# Mutations in a minibinder against coenzyme A pyrophosphatase

A tryptophan in a loop near the C-terminus is the most distinctive residue of this site on coenzyme A pyrophosphatase from Oceanospirillaceae. Around it lie nonpolar side chains and, toward one edge, a cluster of carboxylates. The starting design, a 64-residue minibinder, laid its first helix across this surface and touched it only marginally with its second. All structures and binding outcomes described here came from computation, not measurement.

Target sequence: MGIPLSHFFCISDLQQRLENFTPSSIAQELPEAAVLLALTASEQEPEIIFTQRSAHLTSHAGQVAFPGGKKDPEDIDLYQTALREAEEEIALPRNSVQLLGQLSQVVSRQGILVNPYIGLVEGEHELLANEGELDAIFHVPVSHFLSTPPDCFDCIKHPGGALYIPCYFYDEFEIWGLSAMILSEFLEVGFDAGFDLWEKPADSKIRYR

Starting binder sequence: QRSRKSRRARRQIMFQLAILMFSFIMRRLEAEANGGDKEELRKMFEKIFDEAFEKLEKIEKEEQ

The two are predicted to dock like this:
């Protein structure tokens, strides 16, 4: 798939790719949210920070997600929404995050327009899960996603055929759905992962949704 | 060099089309559950898809 990250990771290359990328947008009036795909600042093995929502929540219980939430009136823009929610959920200081870029808008199952932002976390921080909202915080090396094929694919039907969405298992966690779509675009734009979501993958487990 | 850039641009547009399709499916599911206007959704997404396909055709012509 890709070149091992330890040989070729360069934050400036990632920044340049994101600067040259034009995120797609959806011109529709929907409630908006933002999420932060946060990368730890390691030259050899940057990791993506994920959360697992509390099993006791009324929506999306137990699902893996990036830190994030809905826009508040006080937020100057949606990037600030992502930073505020990450600080609230995992105690990530807002001033420790450098914006690298933005990914395409995507609509959640609940009809919310999600705005993903890519941020580089500078320095070491002790992250703390907000126990009312999260069951866990976990990290996955970017190199894992680049060197390991998806564990399965979720098939979702549309009038002209189907989409096949990559899904990953990591430890006890499952990355699927909207979070997997955002992750996959990050990998495609940042690292030329080579995803083809329109074709049924060969020799892979398919889950039908 | 030019061929590599064209292939990357094509893959990015194709991936964005998949995101748009995912979003369309999510919006349709919500409209079916809540009685929304599916025809208006179809028209909006059809325009967005048409614009993306035009970009793909331009790239293919430039490769020839």
């Amino acid at each position: 798939m890709g070149i091992p990250l330890s040989h070729f990771f360069c934050i400036s290359d990632l920044q340049q790719r994101l600067e040259n990328f034009t995120p797609s947008s959806i011109a529709q009036e929907l409630p908006e949210a933002a999420v932060l795909l946060a990368l730890t600042a390691s030259e050899q093995e940057p990791e993506i920070i994920f959360t697992q929502r509390s099993a006791h929540l009324t929506s999306h219980a137990g699902q893996v997600a990036f830190p994030g939430g809905k826009k508040d009136p006080e937020d100057i823009d949606l990037y600030q929404t992502a930073l505020r929610e990450a600080e609230e959920e995992i105690a990530l200081p807002r001033n420790s995050v450098q914006l690298l870029g933005q990914l395409s808008q995507v609509v959640s199952r609940q009809g919310i327009l999600v705005n993903p932002y890519i941020g580089l976390v500078e320095g070491e921080h002790e992250l703390l899960a907000n126990e009312g909202e999260l069951d866990a915080i976990f990290h996955v090396p970017v190199s894992h996603f680049l060197s390991t094929p998806p564990d399965c694919f979720d098939c979702i039907k549309h009038p002209g055929g189907a989409l096949y969405i990559p899904c990953y298992f990591y430890d006890e966690f499952e990355i699927w759905g909207l979070s997997a779509m955002i992750l996959s675009e990050f990998l495609e734009v940042g690292f030329d992962a080579g995803f083809d979501l329109w074709e049924k993958p060969a020799d892979s487990k398919i889950r039908y949704r | 060099q030019r061929s590599r850039k064209s292939r990357r641009a094509r893959r990015q547009i194709m991936f964005q089309l998949a995101i748009l399709m995912f979003s369309f499916i999510m919006r349709r599911l919500e409209a079916e559950a809540n009685g929304g206007d599916k025809e208006e959704l179809r028209k909006m997404f059809e325009k967005i898809f048409d614009e993306a396909f035009e970009k793909l055709e331009k790239i293919e012509k430039e490769e020839q």

Each mutant was made from, and compared with, the best design at that point, called the parent. All mutations were in the binder.

## 1. M21Y and M44N

The M21Y/M44N mutant was level with the parent by the score and was not retained. Binder M21 had rested against target H158, L163 and W198. Tyrosine kept the contacts with L163 and W198 and hydrogen-bonded to the target backbone at H158 and G161. On helix 2, the shorter N44 only grazed target Q28, against which methionine had packed, while binder F45 gained contact there. The new hydrogen bonds brought no net benefit, perhaps because polar groups must give up water to form them.

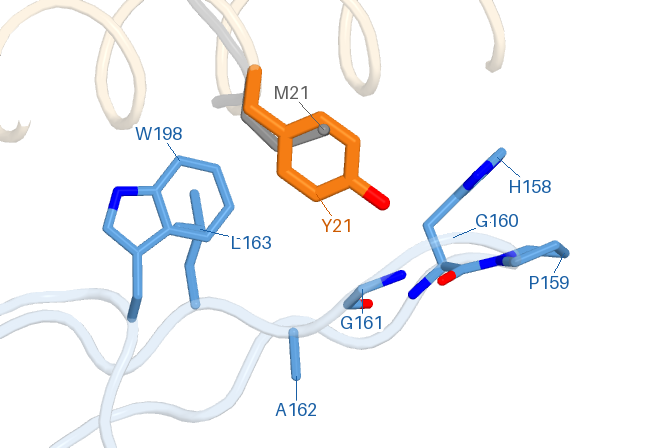
M21Y is shown near target H158, G161, L163 and W198, with the old side chain in gray, the new one in orange and target residues in blue. In every panel, a dashed line is a polar contact in that particular model; the discussion ignores those that don't recur across predictions.

## 2. F15Y and A18D

F15Y with A18D gave a far poorer predicted binder, and the parent stood. No reliable pose emerged, so only the old contacts offered clues. Binder F15 had lain against target S184, E185, E188, F195 and L197, and binder A18 against L197 and W198. Aspartate would put a charge against those last, nonpolar side chains, a likely penalty, although the added hydroxyl at position 15 may also have contributed.

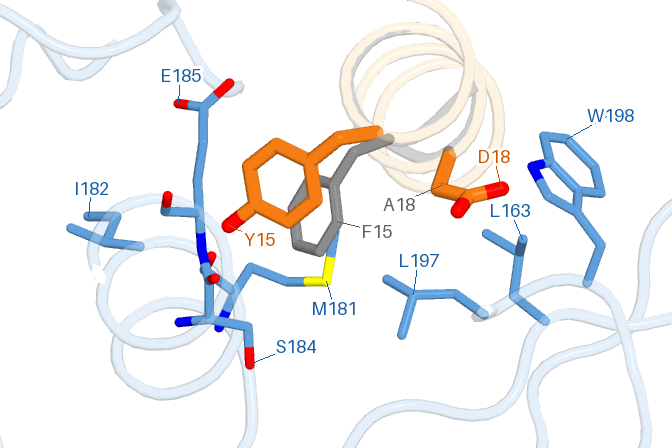
F15Y and A18D are laid onto the parent's pose near target S184, E185, L197 and W198.

## 3. A18V and M26Y

The calculation disfavored A18V with M26Y, and both were dropped. Valine kept the alanine's contacts with target L197 and W198 and also reached L163 and M181, but binder M21 lost its contact with W198. Farther along helix 1, Y26 stayed against target S108 and R109 without the methionine's contact with V107. The branched valine may have crowded the area around the tryptophan, though either mutation could have been responsible.

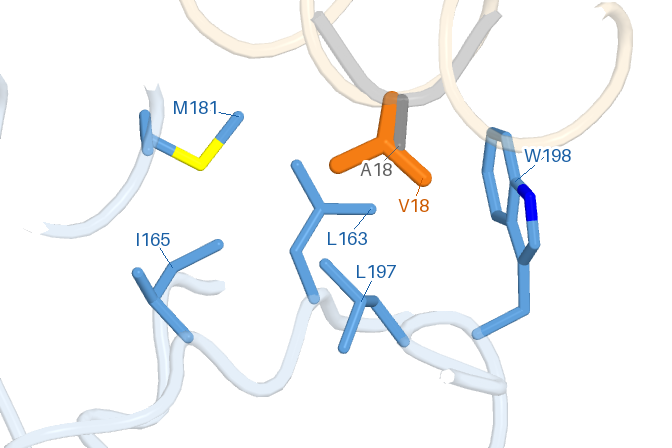
A18V is shown with target L163, M181, L197 and W198.

## 4. A18L, E30G and L41Y

The mutant carrying A18L, E30G and L41Y was inferior by the score and was set aside. Like valine, binder L18 added contacts with target L163 and M181. G30 brushed target R109, where glutamate had made no lasting contact, and Y41 lost the leucine's faint contact with target Q28. The contacts did not explain the decline. Crowding at position 18 was one possibility, and destabilization of helix 1 by glycine was another.

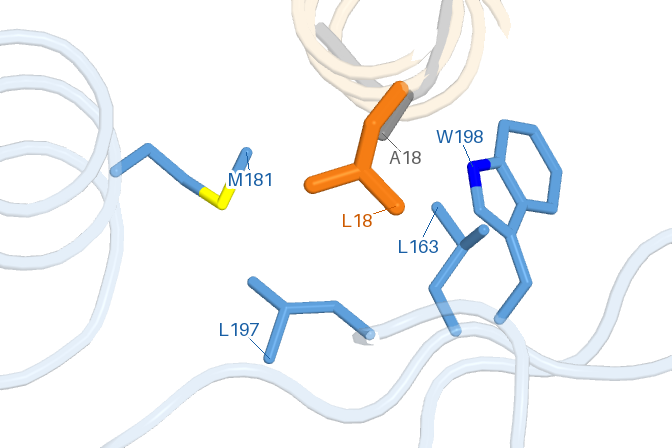
A18L is shown among target L163, M181, L197 and W198.

## 5. M14L, Q16F and F22L

Together, M14L, Q16F and F22L were expected to hurt binding severely, and none was kept. Binder L14 preserved a backbone hydrogen bond to target W198 but no longer packed against it. F16 lay against target S24, I26 and S104, but could not reproduce the glutamine's hydrogen bonds to S104 and the T22 backbone. L22 retained target I156 and M181 while losing V106 and L178, suggesting that it underfilled the space occupied by the phenyl ring. With interactions lost at every mutated position, the cost could not be apportioned.

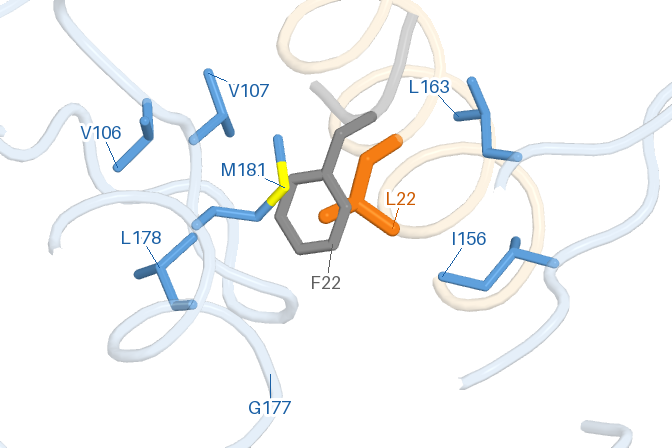
F22L is shown with target V106, I156, L178 and M181.

## 6. E30A and I48M

E30A with I48M produced a better predicted binder, which became the parent. Binder I48 had made no steady contact, whereas the longer, more flexible methionine reached from helix 2 to target I26. Binder L20 lost its own contact with that loop residue. Position 30 stayed clear of the target as either glutamate or alanine. Improved nonpolar coverage of target I26 was a plausible cause, but alanine's preference for helices might also have helped.

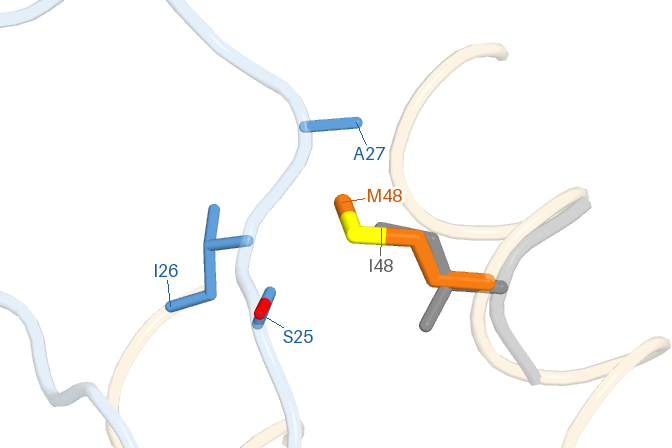
I48M is shown beside target S25, I26 and A27.

## 7. F15K and A18D

The F15K/A18D mutant was strongly disfavored by the calculation and was discarded. Again, no dependable pose was obtained. Lysine might in principle have paired with target E185 or E188, but it replaced a ring that also covered F195 and L197. The A18D shared with mutant 2 pointed to a poorly tolerated charge beside target L197 and W198, although it was never tested alone.

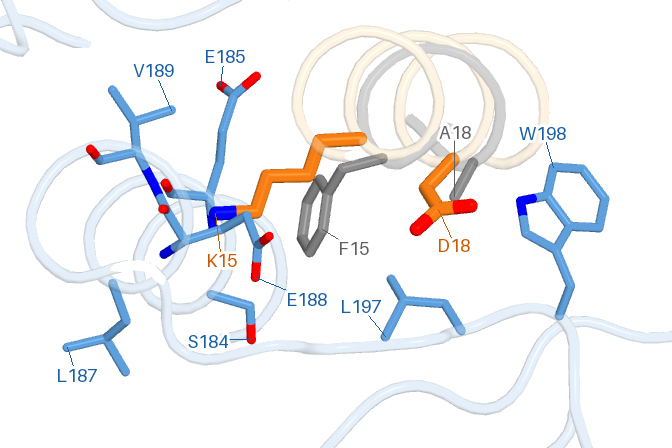
F15K and A18D are laid onto the parent's pose near target E185, E188, L197 and W198.

## 8. F15I and I25V

F15I with I25V was far inferior by the score, leaving the parent in place. The binder adopted a different pose. Its I15 left the patch around target E185 and F195 and only skimmed R109, while position 25 moved from target I156 and H158 to S104 and E185. Binder Q12 lost target F21, and binder Q16 lost both S24 and its hydrogen bond to S104. Shorter side chains branched close to the backbone may have been unable to hold helix 1 in its original place.

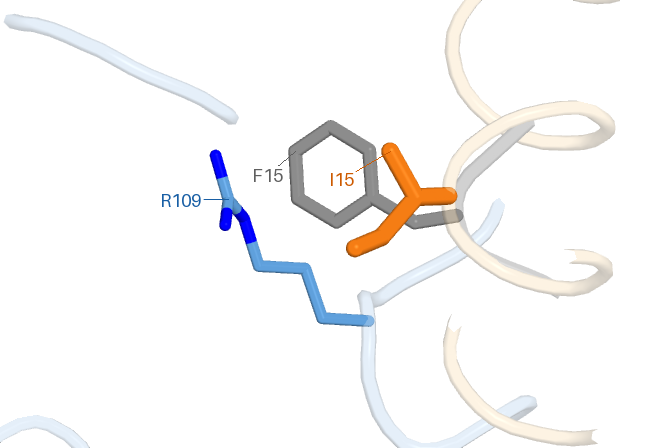
F15I is shown near target R109, with the old binder laid onto the new pose.

## 9. F15M and K61R

The calculation favored F15M with K61R, and this mutant became the parent. Binder M15 touched the same target residues as phenylalanine had: S184, E185, E188, F195 and L197. Position 61, on helix 2, had no steady contact before or after. The contacts therefore left the gain unexplained. A flexible, unbranched side chain may have fitted this partly polar patch more easily, but an indirect effect of arginine was not excluded.

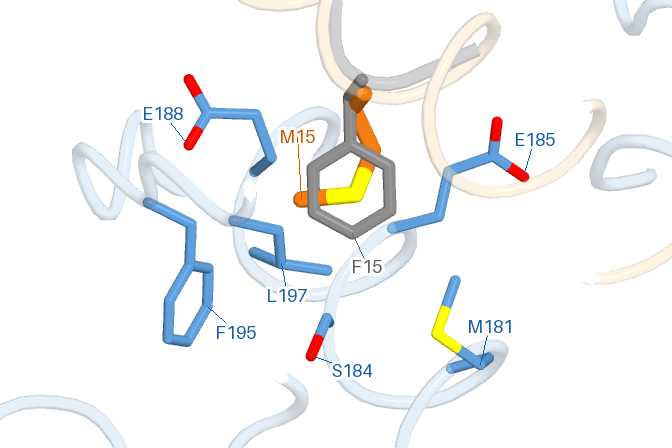
F15M is shown against target S184, E185, E188, F195 and L197.

## 10. F22Y, R27A and M44N

The combination of F22Y, R27A and M44N was superior by the score and was carried forward. Binder Y22 kept the ring's contacts with target V106, I156, I165, L178 and M181, lost G177, and added a hydrogen bond to the L178 backbone. Such a partner can offset the cost of burying a hydroxyl.

Binder R27 had hydrogen-bonded to target Q28 and packed against Q28, L30 and V107, whereas alanine only grazed V107. Binder N44 now hydrogen-bonded to target Q28 and the backbone of target A27. It had not done so in mutant 1, so removing the arginine may have opened access to this loop. The individual contributions were not separated.

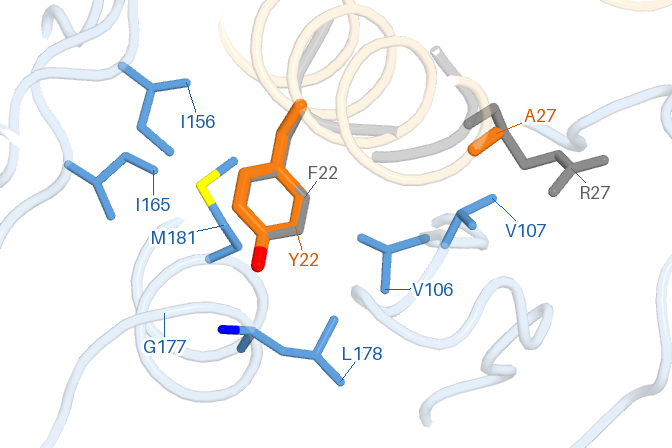
F22Y and R27A are shown with target V106, V107, I156, I165, L178 and M181.

## 11. M21Y and L41I

M21Y with L41I was expected neither to help nor to hurt appreciably, and the parent was kept. Binder Y21 packed against target H158, L163 and W198 as methionine had, this time without hydrogen bonds. I41 made only slight contact with target Q28, against which leucine had packed. Binder A18 gained target L163, while binder L17 lost W198. These small exchanges suggested that either side chain at position 21 could cover the same surface.

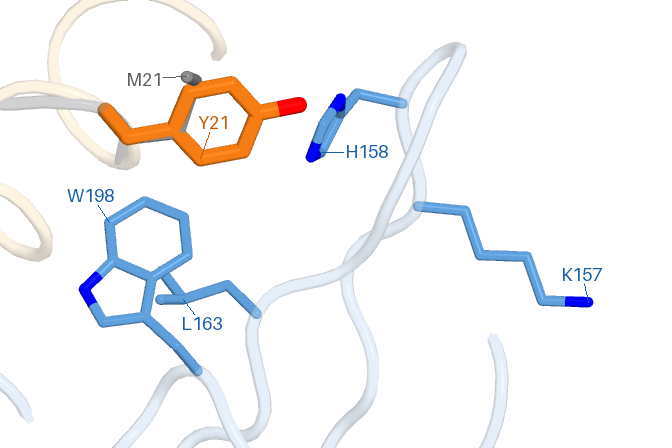
M21Y is shown with target K157, H158, L163 and W198.

## 12. A18T and L41N

The A18T/L41N mutant was a poorer predicted binder and was not adopted. Binder T18 reached target L163 and M181, kept L197 and hydrogen-bonded to W198, while N41 replaced packing on target Q28 with a hydrogen bond. However, binder M14 lost both its packing and its backbone hydrogen bond with W198, and binder M15 lost target L197. As with valine, a larger residue at position 18 appeared to disturb its neighbors' contacts, although L41N may have shared the cost.

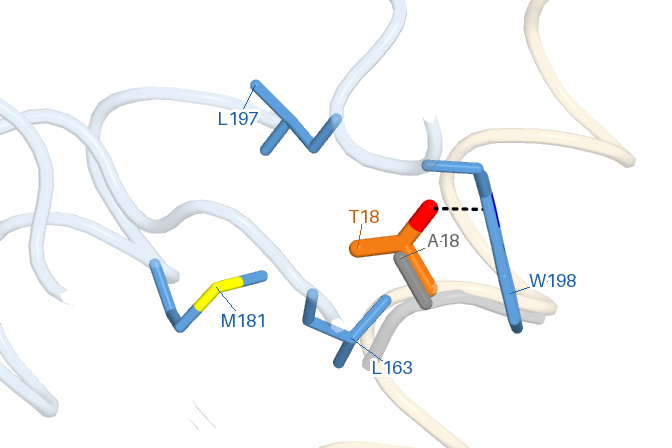
A18T is shown with target L163, M181, L197 and W198.

## 13. M14K and L41I

The calculation showed no clear preference between M14K/L41I and the parent, which was retained. Binder K14 kept the backbone hydrogen bond to target W198 and traded methionine's packing on that residue for a salt bridge with target D196. I41 again only brushed target Q28. The new ion pair may have roughly compensated for the lost nonpolar contact.

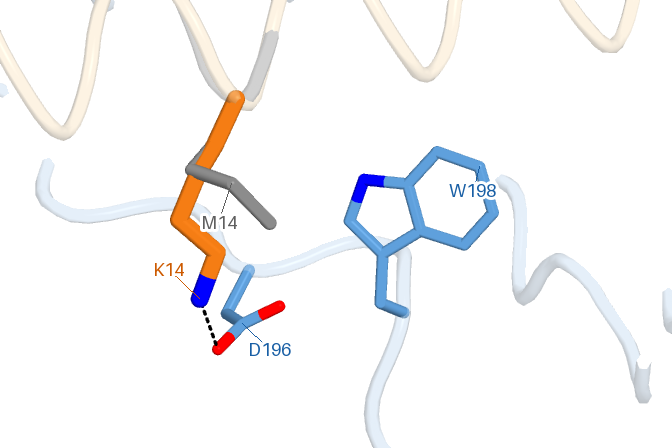
M14K is shown with target D196 and W198.

## 14. L17I, M21Y and E32K

With L17I, M21Y and E32K, the mutant was about as good a predicted binder as the parent and did not replace it. Binder I17 packed against target W198 as leucine had. Y21 kept the methionine's contacts and again hydrogen-bonded to the target backbone at H158 and G161. Position 32 remained off the interface despite the charge reversal. Mutants containing Y21 had thus been neutral with or without these hydrogen bonds, suggesting that the bonds added little.

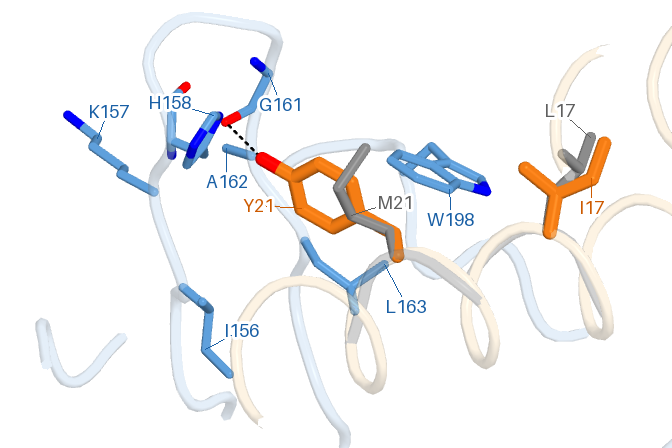
M21Y and L17I are shown near target H158, G161, L163 and W198.

## 15. R8Y and M26W

R8Y with M26W was essentially tied with the parent by the score, and neither mutation was kept. Binder R8 had formed a salt bridge with target D192 but also lay near the like charge of target R17. Tyrosine removed both interactions, whose effects may have cancelled, and still packed against D192. Binder W26 kept target S108 and R109 but lost V107, and binder I25 lost target I156. The larger ring evidently found room without a net gain for the pair.

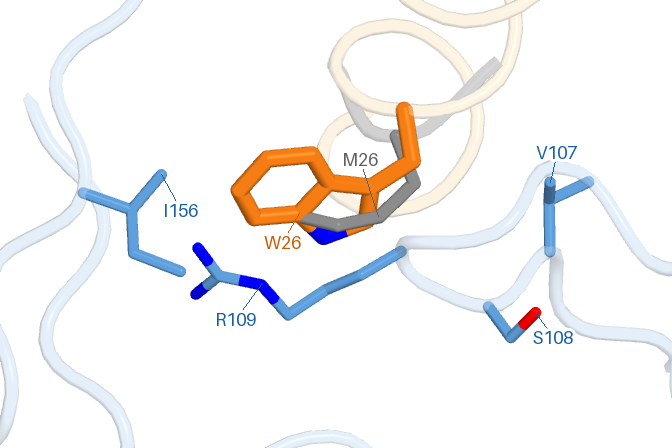
M26W is shown with target V107, S108, R109 and I156.

## 16. A18M and S23Y

A18M with S23Y was heavily disfavored by the calculation, and the parent stood. Binder M18 added contacts with target L163 and M181. Y23 spread over target I26, Q28 and V107 but lost the serine's hydrogen bond to the V107 backbone. Between these positions, binder I19 lost target M181, and binder Y22 lost V106 and its hydrogen bond to L178. Enlarging two small, target-facing residues probably wedged the helix away from its close fit.

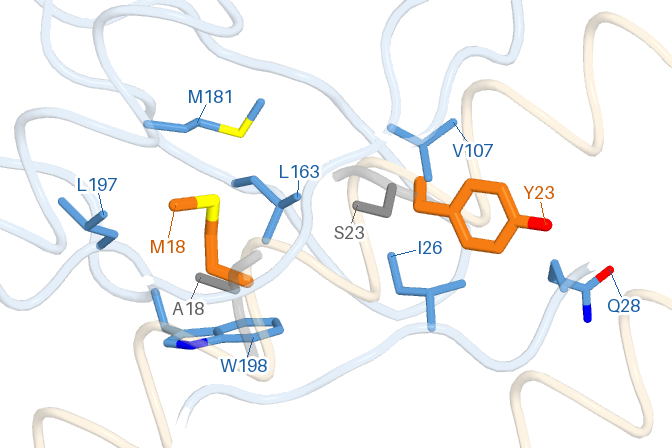
A18M and S23Y are shown with target I26, Q28, V107, L163, M181, L197 and W198.

## The final design

Mutant 10 was the best design overall and a far better predicted binder than the start, with a confidently modelled interface. It carried E30A and I48M from mutant 6, F15M and K61R from mutant 9, and its own F22Y, R27A and M44N.

Final binder sequence: QRSRKSRRARRQIMMQLAILMYSFIMARLAAEANGGDKEELRKNFEKMFDEAFEKLEKIEREEQ

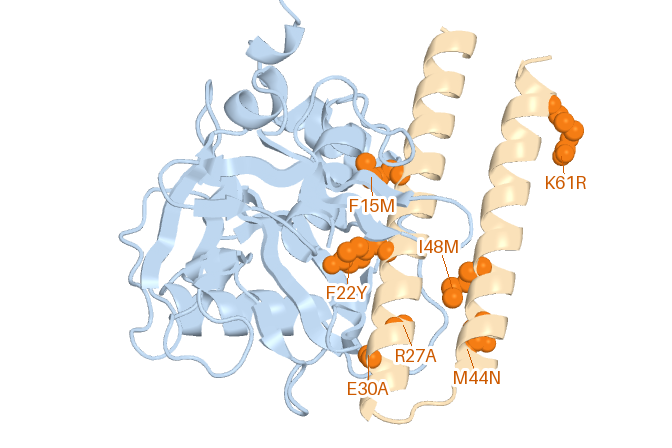
The final complex is shown with the target in pale blue, the binder in pale orange and side chains that differ from the start as orange spheres.

## What the target wants from a binder

Because mutations were always combined, preferences at single positions remained inferences. The predictions favored a closely seated helix 1, with methionine at binder position 15 against target E185, F195 and L197, and alanine at 18 against L197 and W198. They also favored an aromatic ring at 22 among target V106, I156, I165, L178 and M181, with tyrosine able to bond to the L178 backbone. Binder I19 and I25 supplied further nonpolar packing.

Polar contacts in the favored design came from binder Q16 to target T22 and S104, from binder S23 to the V107 backbone, and from binder R11 to target E188 and D192. Helix 2 engaged the target loop from I26 to Q28 through methionine at 48 and asparagine at 44, the latter alongside alanine at 27. Binder positions 8, 14, 17, 21, 26, 32 and 41 tolerated some substitution without a predicted gain.

The clearest thing to avoid was replacing binder A18: every mutant that did so was disfavored, even when the new side chain touched more of the target. The predictions also argued against mutants with tyrosine, lysine or isoleucine at 15, a bulky residue at 23, or the loss of the Q16 hydrogen bonds together with the ring at 22.